The target is a DUF2442 domain-containing protein from Bacteroidota.

Target sequence: MSVSNDIAIQNAAYLDGYRISILFNNGKNKIVDFSPFVTNNNKAALSKYKILSNFKKFEIGEGNIVWGKNWDLIFPVYELYQGKIKN

Starting minibinder: NPPRRPASAREQEFAREALEEARELMDDPEDIVETALRLLKFRFGRGVNEAIINYIAQQVDGVDADEVERILERVQ

Predicted starting complex, target first:
Amino acid sequence: MSVSNDIAIQNAAYLDGYRISILFNNGKNKIVDFSPFVTNNNKAALSKYKILSNFKKFEIGEGNIVWGKNWDLIFPVYELYQGKIKN
Amino acid sequence: NPPRRPASAREQEFAREALEEARELMDDPEDIVETALRLLKFRFGRGVNEAIINYIAQQVDGVDADEVERILERVQ
């Protein structure tokens, strides 16, 4: 069984606002500000994540940051690692 | 082994986008799947999971889930 050398999120911790501190498996740490996506998203299904108590309930799924039991909000790990936020 | 959960709506969306791009580049079903998997892995790394594998197999005639998984092993 091969172990991937892919970048993966090892740990994530909420800071404030829409900022999350992300530790990647290569030891790099980045503070990612999700406000550009959260505040500019007009999709009704995602509007609930403007509410901070819902935004704080993120998890790490298979090395990517995810929200909701159906993973209705996902930010691809390589885009976070490269500093890109997409809708 | 069948997946335990279906791909989420977002996972399906990402997979459909990758397949659409791959179909613009390739004609053979196995090449389409390989190209789509490379596009997805470039974005998600480990997040190209069993649910996505099974969704792709449902979207591409002639390539079942076992073959999608074997192709993924080649691109990792």

Every structure and binding outcome here is a computational prediction, and none has been measured.

We begin with R10→Q/K41→Y/F44→L in the binder. R10, in helix 1, rests on target I74, close to the like charge of target K43. In helix 2, K41 forms a salt bridge with target D6, and F44 covers target I74 and P76. Carrying these replacements, the binder is predicted to bind better, and we keep all three.

Q10 lies against target L73 and I74 and hydrogen-bonds to the latter's backbone. Y41 makes only glancing contact, while binder R46 takes over the salt bridge. L44 retains target P76 and a backbone hydrogen bond to target N64. Relief of charge repulsion may help, but we cannot apportion the credit.

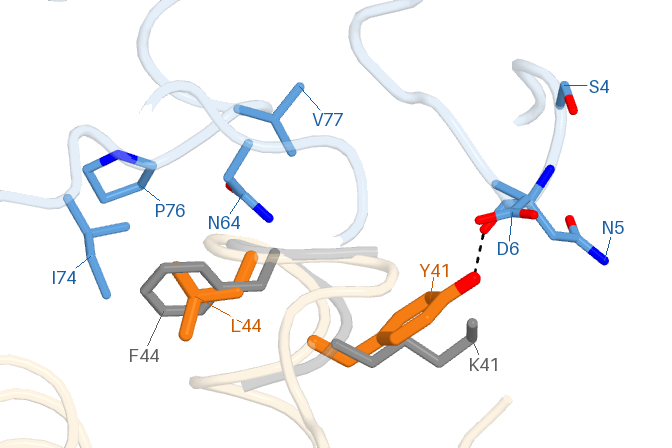
F44→L and K41→Y near target D6, N64 and P76, with old side chains gray, new ones orange and target residues blue. Only one of the repeated predictions is pictured each time, with dashes for its possible hydrogen bonds; only those that persist from model to model count as bonds in the text.

Next is Q10→E/L44→F/R46→G. Q10 and L44 make the contacts just described, and R46, in a loop, lies across target D6 and A8. This combination greatly weakens predicted binding relative to the best design so far. No reliable pose emerges, so we can only infer that losing the salt bridge, or placing a charge beside target I74, is costly.

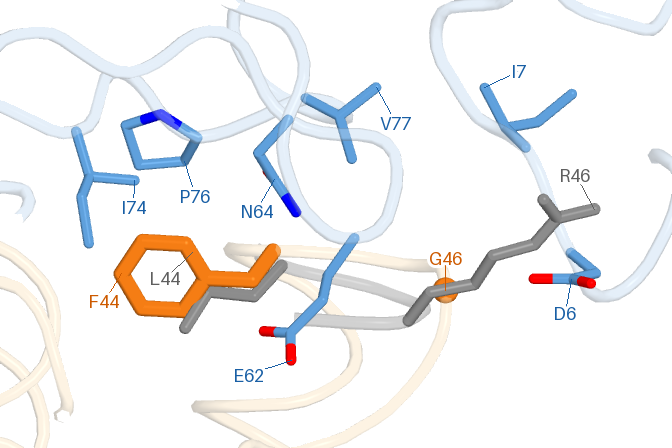
L44→F and R46→G, overlaid on the earlier pose, near target D6, N64 and P76.

L44→Y/R46→G again alters the leucine on target P76 and the arginine paired with target D6. With it applied, binding is expected to fall sharply. The binder has no dependable placement even with Q10 intact, which points toward the missing arginine, the bulkier ring, or both.

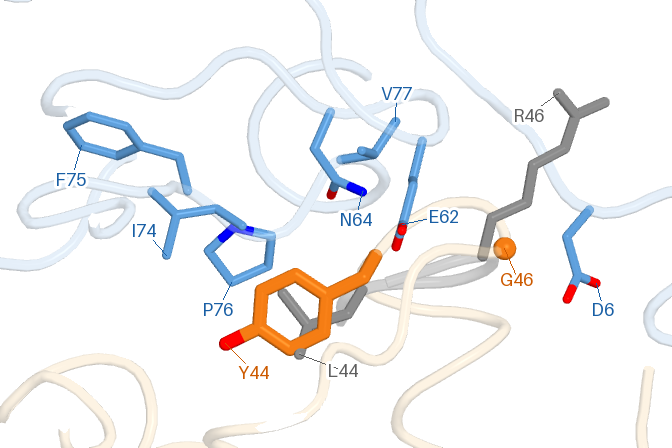
L44→Y and R46→G beside target D6, N64 and P76.

Now consider E11→Q/L25→K, both in helix 1. E11 touches target I74 and sits near the acidic target E62, while L25 has no lasting contact. With this pair, the binder improves in predicted binding and becomes the best design so far. Q11 stays on target I74, and K25 remains off the interface. The likely benefit is removing repulsion while preserving shape, although K25 could contribute indirectly.

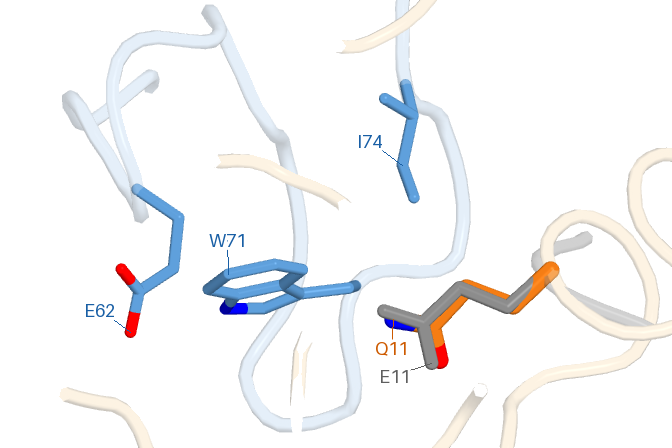
E11→Q among target E62, W71 and I74.

On that background comes N1→H/F42→W/G47→D. N1 makes no regular contact, F42 grazes target Y78 and Q82, and the loop residue G47 bonds backbone to backbone with target E62. These replacements severely weaken modelled binding and leave the pose uncertain. Aspartate may both restrict the loop and repel that glutamate, though the large tryptophan could also interfere.

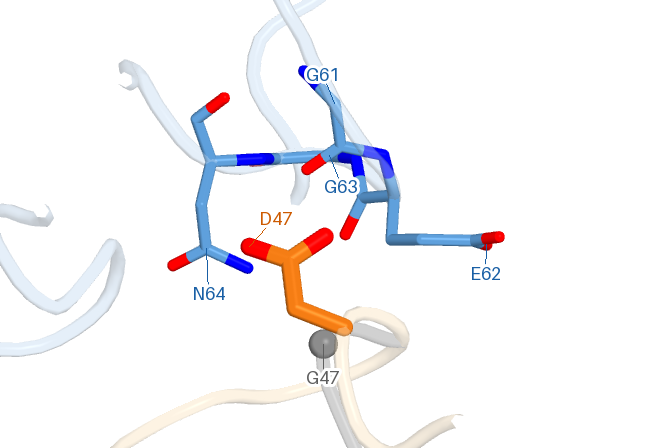
G47→D, overlaid on the earlier pose, near target E62 and N64.

In S8→T/L44→M, we change a loop serine that hydrogen-bonds to the backbone of target W71, along with the leucine on target P76. With both applied, computed binding is much reduced. There is no trustworthy structure to inspect, but such mild substitutions suggest that at least one site is particular about shape.

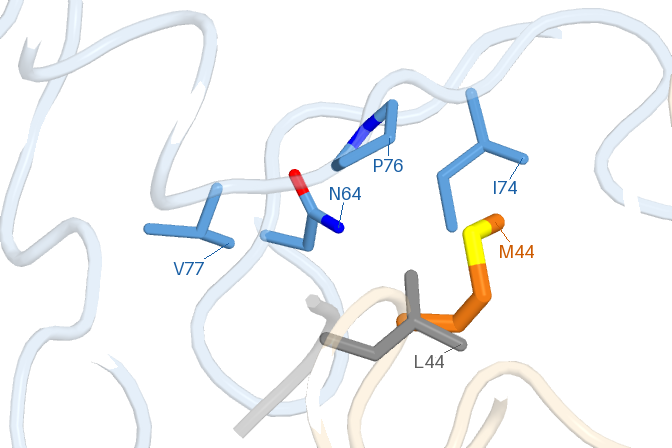
L44→M beside target N64, I74 and P76.

What about F14→N/R43→K? F14, in helix 1, covers target I74 and P76. R43, in helix 2, leans on target P76, forms a salt bridge with target E79, and makes backbone hydrogen bonds with target V77 and Y78. Carrying this pair, the binder is predicted to be badly impaired, with no settled pose. Asparagine gives up hydrophobic surface, and lysine may not reproduce arginine's reach.

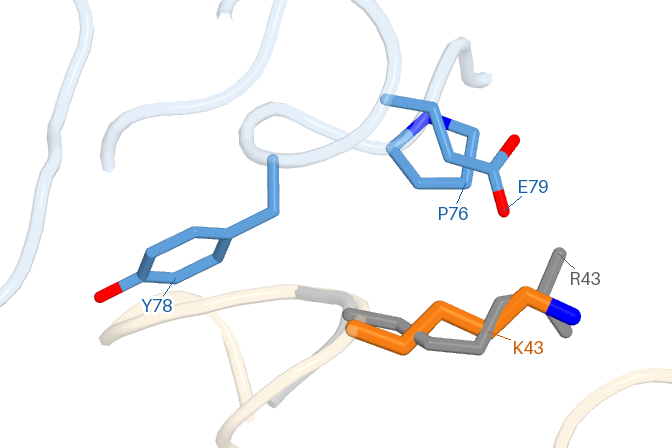
R43→K, overlaid on the earlier pose, near target P76, Y78 and E79.

R43→E/N49→D changes that same partner of target E79, plus a loop asparagine resting on target E62. It weakens predicted binding greatly, and the complex is unresolved. Each new carboxylate would face a target glutamate, making repulsion a plausible cause.

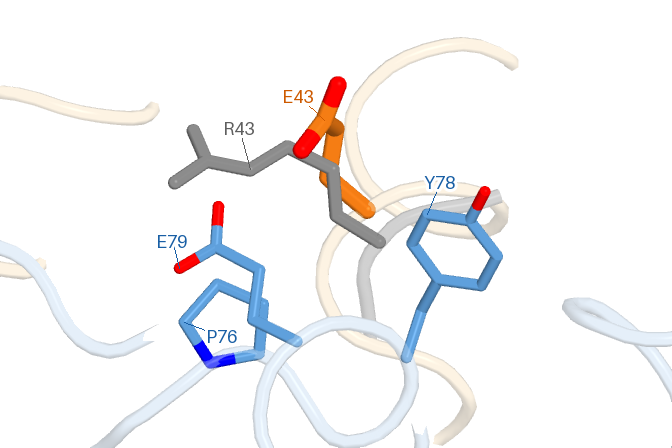
R43→E beside target P76, Y78 and E79.

Back in helix 1, take E13→D/F14→I. E13 forms a salt bridge with target K43, and F14 spans target I74 and P76. With these applied, binding is expected to be far weaker.

Here we do have contacts to read. D13 loses the salt bridge, and I14 keeps only target P76. Binder Q11 shifts from target I74 to W71, and binder R43 loses its hold on target P76 and E79. New packing by binder R5 on target K69, and by binder F42 on target Y78, does not compensate. The shorter side chains seem to unsettle the wider interface.

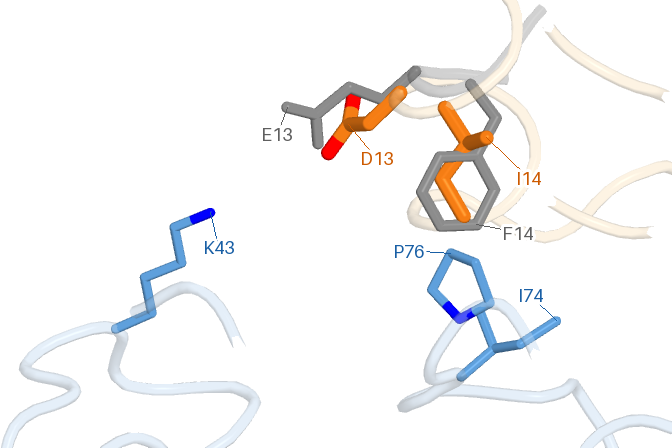
F14→I and E13→D near target K43, I74 and P76.

S8→E/F42→Y replaces the serine bonded to target W71 and the ring that brushes target Y78 and Q82. Carrying it, the binder fares far worse in predicted binding and cannot be placed reliably. Glutamate cannot donate a hydrogen bond as serine does, which may matter, though tyrosine's effect is not separated out.

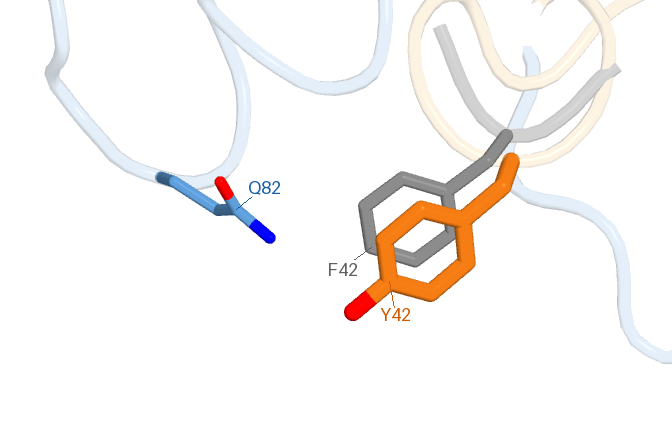
F42→Y, overlaid on the earlier pose, near target Q82.

We turn to F14→E/G47→N, at the ring over target I74 and P76 and the glycine bonded to target E62. The pair sharply weakens computed binding, yielding no credible pose. A charge would suit that nonpolar patch poorly, and the loop may need glycine's flexibility.

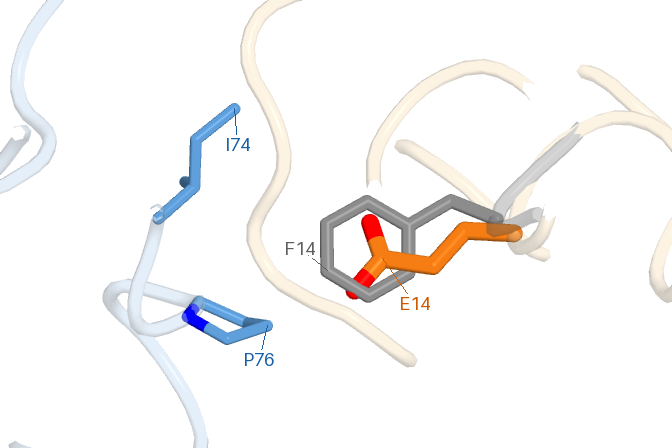
F14→E, overlaid on the earlier pose, against target I74 and P76.

R43→F/R46→M exchanges the arginines paired with target E79 and D6 for hydrophobic residues. With it applied, predicted binding drops steeply. The docking is uncertain, but neither new side chain can form a salt bridge, and nonpolar bulk is apparently no substitute.

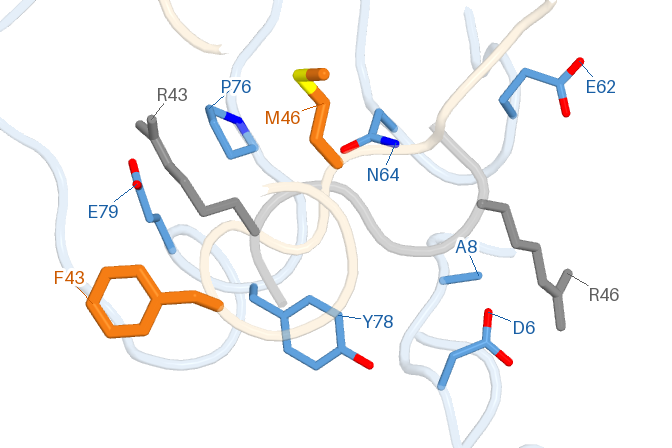
R43→F and R46→M, overlaid on the earlier pose, near target D6, P76 and E79.

P2→W/R43→L combines a loop proline that has no persistent contact with the arginine on target P76 and E79. Carrying these replacements, the binder is heavily impaired in modelled binding and finds no definite position. Because P2 lies outside the interface, losing R43 is the likelier cause.

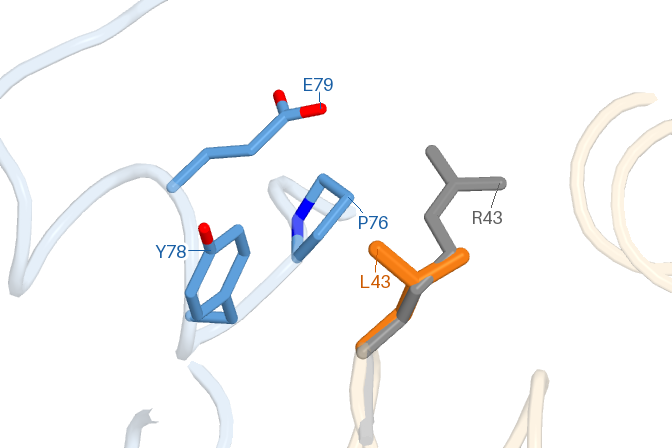
R43→L beside target P76, Y78 and E79.

Now take P2→R/S8→T/Y41→K. P2 is free of the target, S8 bonds to target W71, and Y41 skims target D6 and Y78. This variant weakens predicted binding. R2 finds no steady partner, and T8 loses the hydrogen bond. K41 regains its salt bridge to target D6 while binder R46 loses its own, suggesting that the two compete. Since T8 is compatible with a defined pose here, methionine looks more suspect in the earlier S8→T/L44→M.

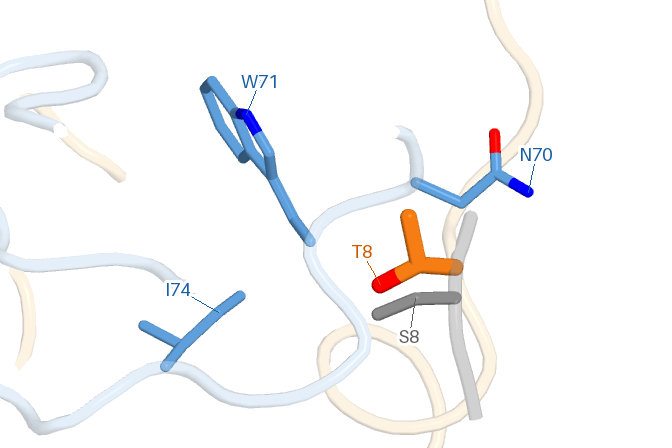
S8→T near target N70, W71 and I74.

S8→K/Q11→F/F14→V alters the hydrogen bond to target W71 and two side chains lying on target I74. With all three applied, expected binding is greatly reduced, and no clear pose remains. Moving the aromatic bulk from position 14 to 11 may spoil the fit, as may lengthening residue 8.

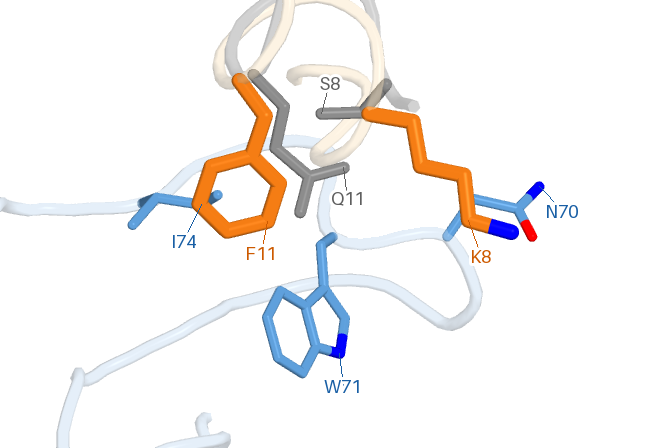
S8→K and Q11→F, overlaid on the earlier pose, near target N70, W71 and I74.

In R5→K/L44→F, the loop arginine only brushes target K69 and N70, while the leucine sits on target P76. Carrying the pair, the binder is predicted to bind far less well, without a dependable pose. Phenylalanine did fit at 44 in the starting design, so it is not simply too big, but leucine seems better suited to the present surroundings. A cost from K5 remains possible.

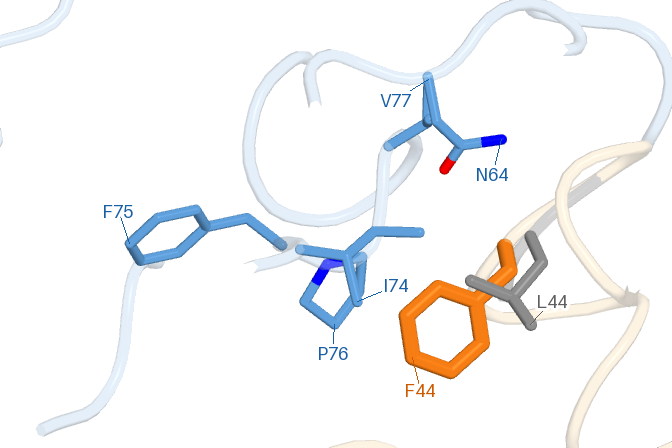
L44→F beside target N64, I74 and P76.

Next comes F42→R/E73→A. F42 lightly touches target Y78 and Q82, and E73, in binder helix 4, has no stable contact. These replacements improve predicted binding, and both join the best design so far. R42 merely grazes target Y78, A73 stays out of contact, and binder Y41 gains a hydrogen bond to target D6. The direct contacts explain little, though a more positive binder may suit this acidic site.

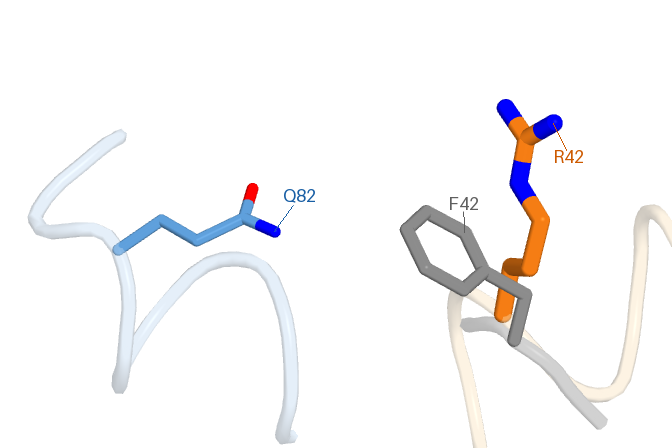
F42→R near target Q82.

From there we try E13→D/G47→Y/N49→D. E13 pairs with target K43, while G47 and N49 both hydrogen-bond to target E62. With these applied, computed binding is drastically reduced and the pose is indeterminate. The shorter acid may again miss its partner, while the loop brings bulk and negative charge toward a glutamate.

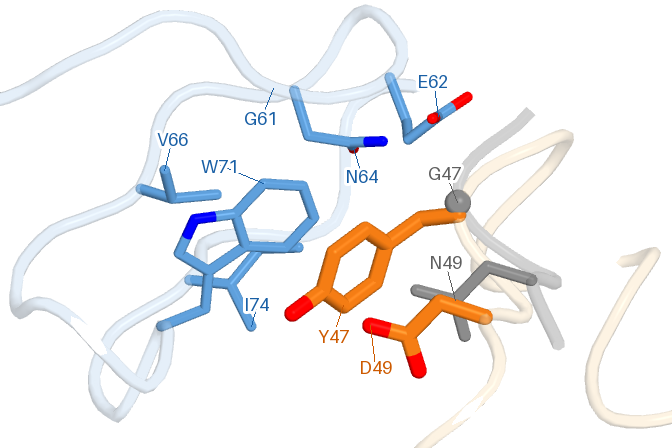
G47→Y and N49→D around target E62, N64 and W71.

Consider R42→K/R46→G. R42 just reaches target Y78, whereas R46 lies on target D6 and A8 and forms a salt bridge with the former. Carrying this pair, the binder is strongly impaired in predicted binding. K42 keeps the same light contact, but G46 loses the arginine's interactions and only skims target E62. That makes R46 the probable loss, consistent with both earlier variants containing G46.

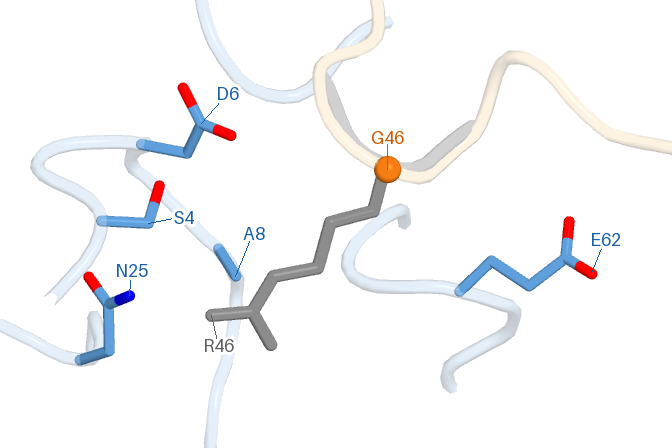
R46→G near target D6, A8 and E62.

The best design overall therefore carries R10→Q/E11→Q/L25→K/K41→Y/F42→R/F44→L/E73→A. It is predicted to bind far better than the starting design, through a confidently modelled interface.

Final sequence: NPPRRPASAQQQEFAREALEEAREKMDDPEDIVETALRLLYRRLGRGVNEAIINYIAQQVDGVDADEVERILARVQ

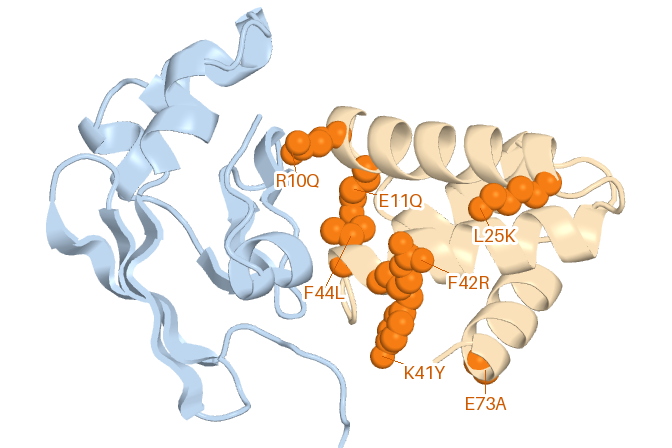
The final complex, with the target pale blue, the binder pale orange and side chains that differ from the start as orange spheres.

So what does this target want? The predictions favor covering target I74 and P76 with phenylalanine at binder position 14, leucine at 44 and neutral glutamines at 10 and 11. Around that patch they favor long, complementary charges: binder E13 for target K43, binder R43 for target E79, and binder R46 for target D6. Hydrogen bonds complete the fit, from binder S8 to target W71, binder Y41 to target D6, and binder G47 and N49 to target E62.

They disfavor acids near target E62 or E79, shorter side chains at binder positions 13 and 14, any of the tested substitutes for G47 or L44, and loss of either salt-bridging arginine. Because the replacements came in groups, these preferences are inferences, but they argue for preserving the close packing and salt bridges while removing like charges that face each other.